# Side-chain swaps in a minibinder for an archaeal ubiquitin-like protein

The starting design is a 70-residue minibinder that lays its second and third helices against the strands and loops of its target, an archaeal ubiquitin-like domain-containing protein. All structures here are computed, and each outcome is a prediction drawn from the modelled interface, not a measurement.

Target sequence, possibly one domain of the protein: MVNYRFRLTGVPPEQAIKQIDIDPTQTIQVVKKNVQKEYKLNPILAIQFIFKGRVLPDTMAFSKAGIHPKKDVITVMATQAGGRKDTLFY

Starting design: QSRPERARALIRSIDEIFARHGRIQPVFRRALEDLRRRLAAGGLSYVTLRNMGKFISEYEAMIRSGEAAQ

The predicted pose of the binder on its target:
């Protein structure tokens, strides 16, 4: 387990940052499910991880993303298909 | 100054971002479109408008970062 810093977009700054323990051998897809739970995000939302302006592919191992745990922040974007205004959290 | 005037200024900022960047990754385009829709609907507090200004700046920074990374 390695502690990483995440920043959720679209919320006030005081709610944005979380530090979450990640198994870096897991895929982005698996890590996204964990992070979605940690933020208590509505499970219907589509989660994307953004790093250095690019979307991290679901099938990539988290360790292969080139993220430095102590220096870098992973941006989390949560959206709903169809563009509806909905409750971000459950 | 007023909340409606600030909302309109933020909408212009979003439209300028769309004009400046010929290609925007869908994740960022959707986020900016959502903010634009919420601003156009009105009724937002000063705190919300201030936070949206920060989000718009952050999204453009990420768009520029993606362009630099190619």
């Amino acid at each position: 387990m390695v502690n990483y810093r995440f920043r959720l977009t679209g919320v006030p700054p005081e709610q944005a940052i979380k530090q979450i323990d990640i198994d870096p051998t897991q895929t982005i897809q698996v890590v996204k499910k964990n992070v979605q739970k940690e933020y208590k995000l509505n499970p219907i939302l589509a989660i994307q991880f953004i790093f250095k302006g690019r979307v991290l592919p679901d099938t990539m191992a988290f360790s292969k993303a080139g993220i430095h745990p102590k220096k870098d922040v992973i941006t989390v974007m949560a959206t709903q298909a169809g563009g509806r205004k909905d409750t971000l959290f459950y | 100054q007023s909340r409606p005037e600030r909302a309109r200024a933020l909408i212009r900022s979003i439209d300028e971002i769309f004009a400046r960047h010929g290609r925007i990754q869908p994740v960022f385009r959707r986020a900016l479109e959502d903010l634009r829709r919420r601003l156009a609907a009105g009724g937002l507090s000063y705190v919300t408008l201030r936070n949206m200004g920060k989000f718009i700046s952050e999204y453009e920074a990420m768009i520029r970062s993606g362009e630099a990374a190619q």

The binder's Val27, Phe28, Tyr59 and Met62 cover a largely hydrophobic patch around target Ile50, Thr75 and Met77. Binder Phe55 rests on the target loop at Gly10 and Val11, and binder Glu58 forms a salt bridge with target Arg7. Each step alters the working design, meaning the best one so far.

## Val27→Tyr

Binder Val27, in helix 2, sits against target Gln48 and Met77. Is predicted binding preserved with tyrosine there?

No, it is greatly reduced, and valine stays. The variant cannot be placed reliably on the target, so its contacts are unknown. The ring may be too bulky for a space that suits valine.

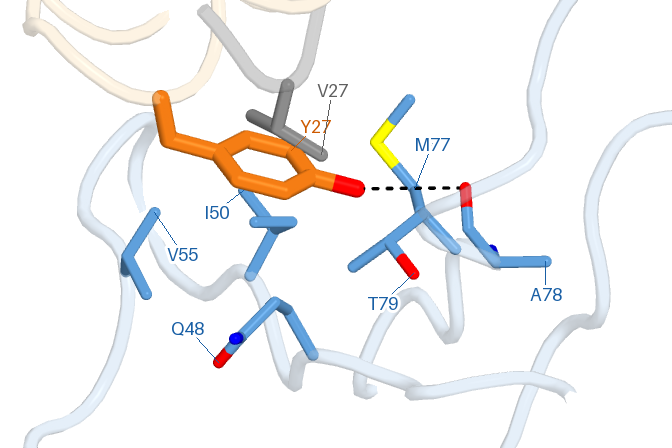
Val27→Tyr, with the old side chain in gray, the new one in orange, and target residues including Gln48, Ile50 and Met77 in blue. These views use one predicted model apiece and draw its polar contacts as dashes; some don't hold up in repeat predictions, and the text doesn't count them.

## Ser65→Glu

Binder Ser65, in helix 3, only grazes target Lys52 and Gly53. True or false: with glutamate there, the binder is predicted to bind less well than the working design?

False; it is predicted to bind far better, and the swap is kept. Glu65 settles against both residues, while binder Ala69 loses its backbone hydrogen bond to target Arg54. Longer reach and a negative charge near lysine probably help, though no salt bridge is seen.

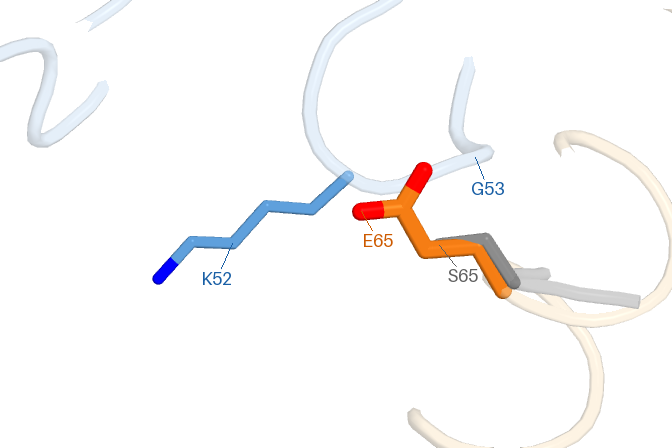
Ser65→Glu beside target Lys52 and Gly53.

## Lys54→Tyr

Binder Lys54, in helix 3, has no stable contact with the target. Does the tyrosine variant lose affinity?

No, it gains predicted affinity and becomes the working design. Tyr54 lies along target Gly10, Val11, Pro12 and Pro13, where backbone and proline rings likely suit a flat aromatic group.

The binder also shifts. Its Phe55 and Glu58 reach target Thr9, and Glu58 hydrogen-bonds to the backbone of target Gly10. Meanwhile, binder Val27 leaves target Gln48 and Ile50, and Phe55 leaves target Val11.

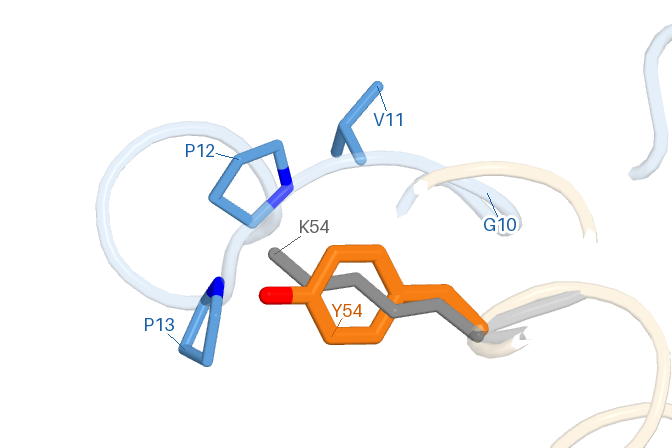
Lys54→Tyr beside target Gly10, Val11, Pro12 and Pro13, with the old binder laid onto the new pose.

## Val27→Leu + Glu65→Asp

Binder Val27 now touches target Val55 and Met77, and binder Glu65 touches target Lys52 and Gly53. Would a variant with leucine and aspartate in their places outcompete the working design?

No, it is predicted to lose, so neither swap is kept. Leu27 retains only Met77, and Asp65 only Lys52. Leucine may fit less neatly, or the shorter acid may fall short, but their effects cannot be separated.

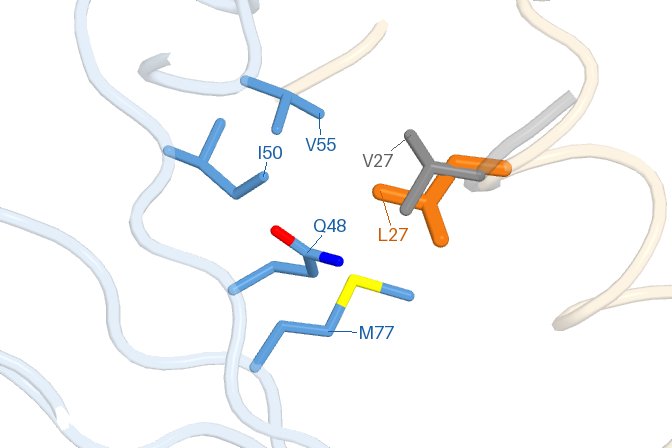
Val27→Leu among target Gln48, Ile50, Val55 and Met77.

## Asp34→Leu + Met62→Gln

Binder Asp34, in helix 2, makes no lasting target contact, whereas Met62, in helix 3, nestles against target Ile50, Thr75 and Met77. Is this pair of swaps a gain, a loss or a wash?

A large predicted loss, and both are dropped. Leu34 finds no partner either. Gln62 keeps Ile50 and hydrogen-bonds to target Thr75 and the Gly53 backbone, but loses Met77. Binder Phe55 picks up target Phe89, while Tyr54 slips off target Gly10 and Val11 and Glu58 loses its hydrogen bond. A polar amide on the hydrophobic patch is a plausible cause, though this step alone cannot show it.

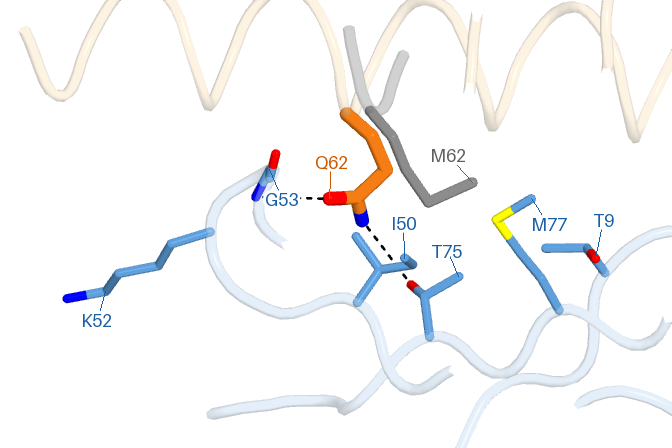
Met62→Gln near target Ile50, Gly53, Thr75 and Met77.

## Tyr54→Leu

Binder Tyr54 spans the target from Gly10 to Pro13. Is leucine there deleterious to binding?

Yes, strongly so in the prediction, and tyrosine stays. Leu54 reaches Gly10 and Val11 but neither proline, and binder Phe28 loses touch with target Gly53. Hydrophobicity alone seems insufficient without the ring's length and flat face.

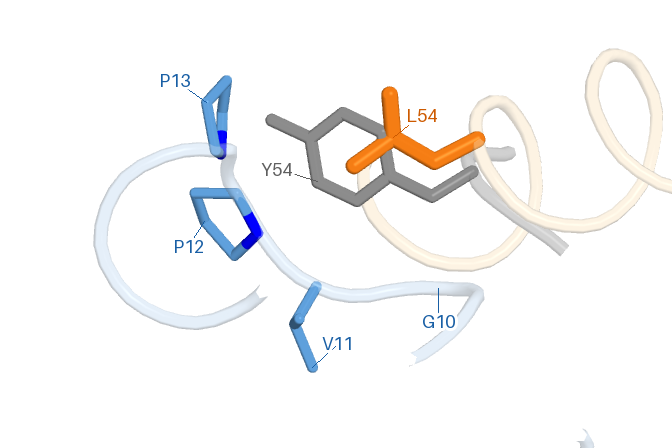
Tyr54→Leu beside target Gly10, Val11, Pro12 and Pro13.

## Met62→Arg

Binder Met62 lies on target Ile50, Thr75 and Met77. Is binding preserved in the arginine variant?

No, predicted binding falls sharply, and methionine remains. No trustworthy arrangement of the complex emerges. Burying a large, charged group on this patch is probably too costly.

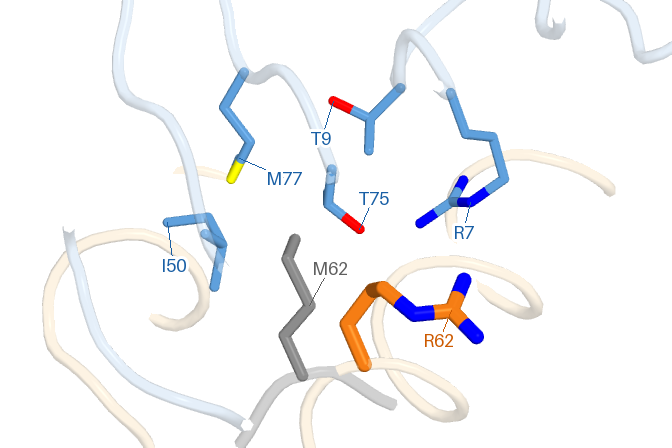
Met62→Arg with target Arg7, Thr9, Ile50, Thr75 and Met77.

## Phe55→Thr

Binder Phe55, in helix 3, leans on target Thr9 and Gly10. True or false: with threonine there, predicted binding falls below that of the working design?

True, it is expected to bind less well, and the swap is set aside. Thr55 just brushes Gly10, and its neighbour Tyr54 loses target Gly10 and Val11. A short, β-branched residue may give poorer support to both the helix and the tyrosine.

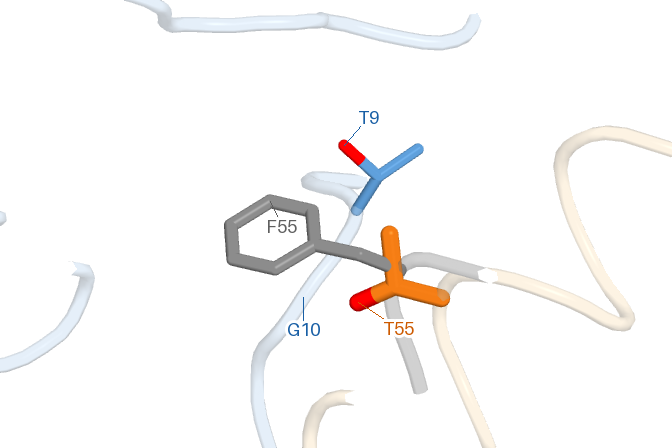
Phe55→Thr beside target Thr9 and Gly10.

## Met62→Gln

Binder Met62, which contacts target Ile50, Thr75 and Met77, now becomes glutamine with no accompanying swap. Does this variant lose affinity?

Yes, much predicted affinity is lost, and the working design stands. Gln62 touches Ile50 and Thr75 and hydrogen-bonds to the latter, but misses Met77. Binder Phe28 also leaves target Gly53. This swap is harmful even without Asp34→Leu, suggesting that a hydrogen bond cannot replace methionine's nonpolar fit.

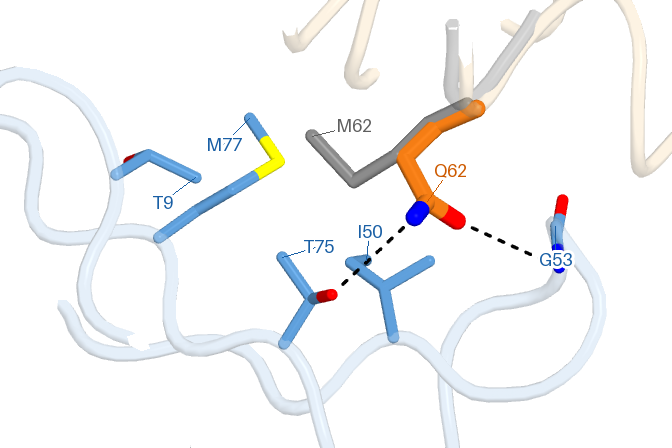
Met62→Gln with target Thr9, Ile50, Gly53, Thr75 and Met77.

## Phe55→Met + Ala61→Glu

In the binder's third helix, Phe55 touches target Thr9 and Gly10, while Ala61 has no regular partner. Would the variant with methionine and glutamate outcompete the working design?

Yes, it is predicted to, and both swaps are carried forward. Met55 keeps the Gly10 contact, and Glu61 forms a salt bridge with target Arg7. The charge pair or methionine's flexible, helix-friendly chain could contribute, but neither can be credited alone.

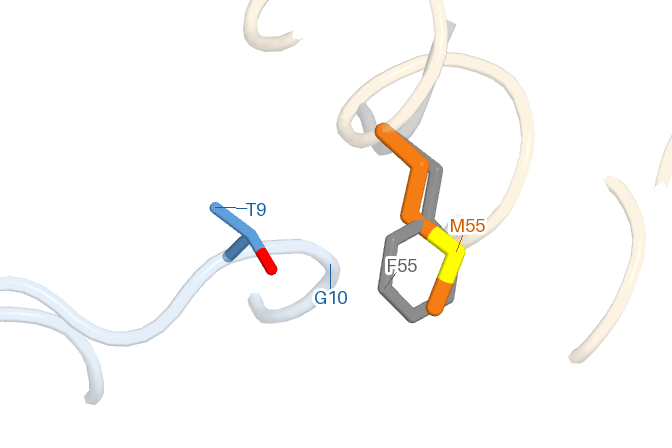
Phe55→Met beside target Thr9 and Gly10.

## Ala69→Gln

Binder Ala69, at the end of helix 3, lightly brushes target Lys52. Is glutamine a gain, a loss or a wash?

A predicted wash, so alanine stays. Gln69 makes fuller contact with Lys52, but a contact so near the chain's end may be too mobile to matter.

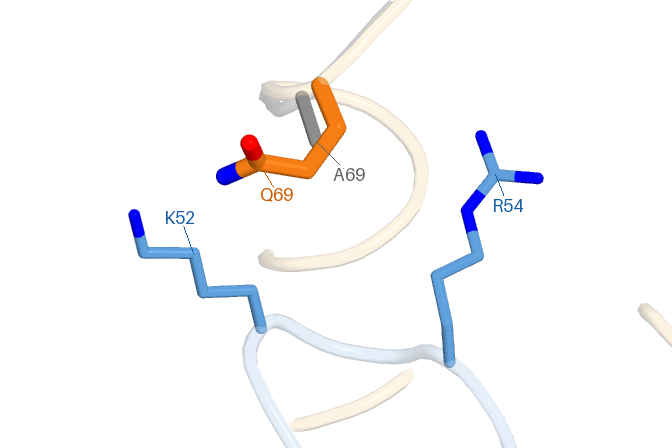
Ala69→Gln near target Lys52 and Arg54.

## Glu61→Phe

Binder Glu61 holds a salt bridge with target Arg7. Is replacing it with phenylalanine deleterious?

No, it is computed to be neutral, and the working design keeps glutamate. Phe61 has no consistent target contact. The salt bridge therefore looks dispensable, which hints, without proving, that Met55 matters more in the earlier pair.

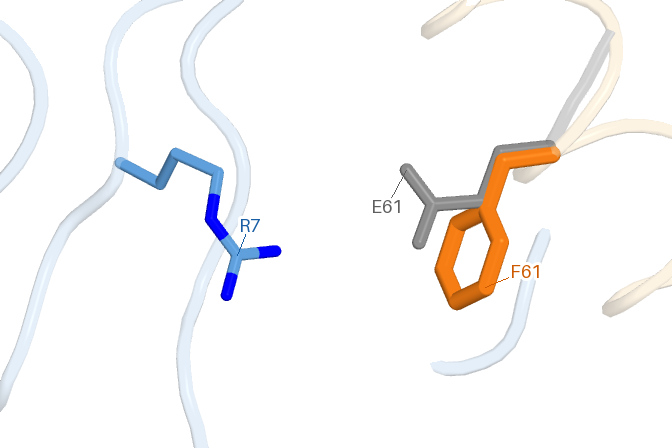
Glu61→Phe beside target Arg7.

## Leu44→Asp

Leu44 sits in a binder loop with no settled target contact. Is binding preserved with aspartate there?

Yes, predicted binding is essentially preserved, and leucine is retained. Asp44 does not engage the target either, which probably explains why the added charge matters so little.

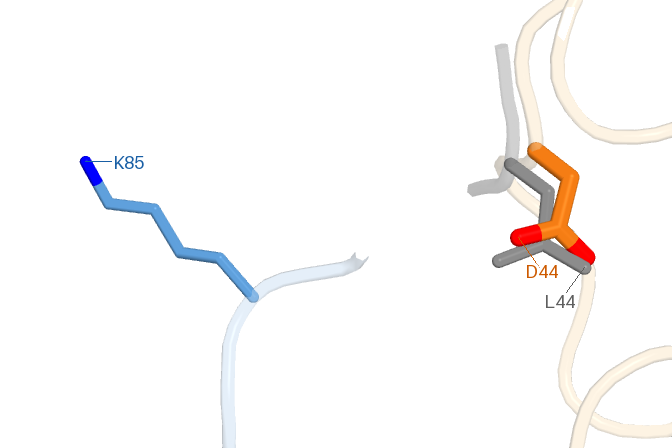
Leu44→Asp with target Lys85.

## Arg38→Lys + Met55→Gln

Binder Arg38, in helix 2, forms a salt bridge with target Asp86, and binder Met55 rests on target Gly10. True or false: with lysine and glutamine, the binder no longer matches the working design?

False; it is predicted to bind about as well, though neither swap is adopted. Lys38 loses the bridge and merely skims target Gly83 and Arg84, while Gln55 keeps Gly10. This bridge also seems to add little, and a long, flexible side chain may suffice at position 55.

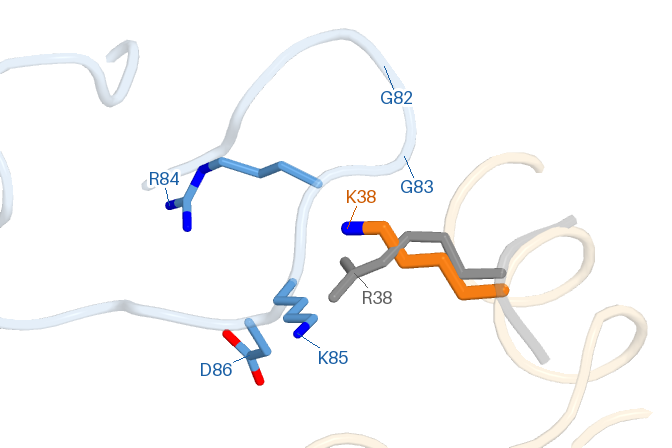
Arg38→Lys near target Gly83, Arg84 and Asp86.

## Tyr54→Gly

Binder Tyr54 covers target Gly10, Val11 and both adjoining prolines. Does the glycine variant lose affinity?

Yes, modelled affinity drops steeply, and tyrosine stays. Gly54 has no firm contact with the target. As with leucine, lost coverage of the prolines is a likely cause, and glycine may also loosen the helix.

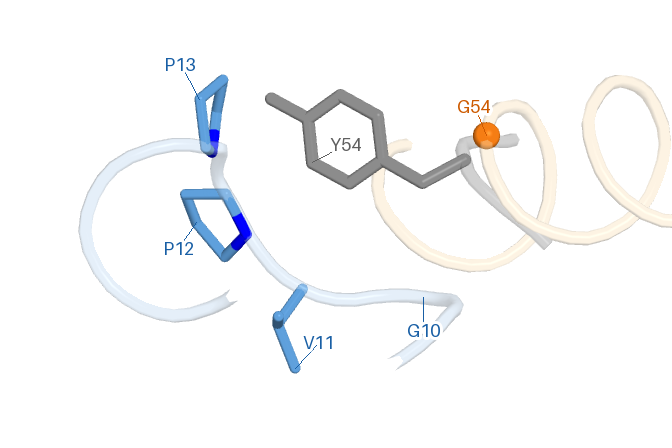
Tyr54→Gly beside target Gly10, Val11, Pro12 and Pro13.

## Gly43→Trp

Gly43 lies in a binder loop, clear of the target. Would the tryptophan variant outcompete the working design?

Plausibly not; they are predicted to be evenly matched, and glycine remains. Trp43 gains no contact, apparently because even this large side chain is too far away.

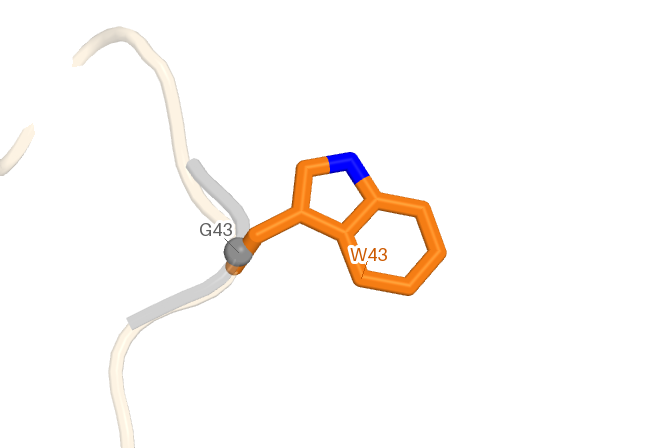
Gly43→Trp, with no target residue close enough to be drawn.

## Lys54→Tyr + Phe55→Met + Ala61→Glu + Ser65→Glu

The best design overall carries these four swaps. It is predicted to bind far better than the start, and its interface is modelled with confidence.

Final design: QSRPERARALIRSIDEIFARHGRIQPVFRRALEDLRRRLAAGGLSYVTLRNMGYMISEYEEMIREGEAAQ

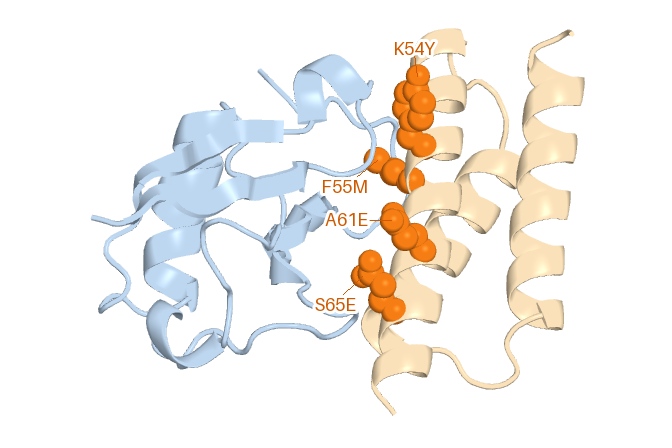
The whole final complex, with the target in pale blue, the binder in pale orange, and side chains that differ from the start as orange spheres.

## What does this target want from a binder?

The predictions favor two anchors. One is a nonpolar cluster over target Ile50, Thr75 and Met77, made by binder Met62 with Phe28, Tyr59 and a compact Val27. The other is a broad aromatic side chain, Tyr54, along target Gly10 to Pro13. Binder Gln25 and Glu58 add hydrogen bonds to the target backbone, though they, like Phe28 and Tyr59, are never varied.

Glutamate is favored at binder position 65, near target Lys52, although it is not among the final model's main contacts. Position 55 appears to accept long side chains such as methionine or glutamine. The salt bridges from binder positions 38 and 61 look optional, and the swaps at 43, 44 and 69 change little.

On the binder, the predictions argue against glutamine or arginine at 62, tyrosine at 27, leucine or glycine at 54, and threonine at 55.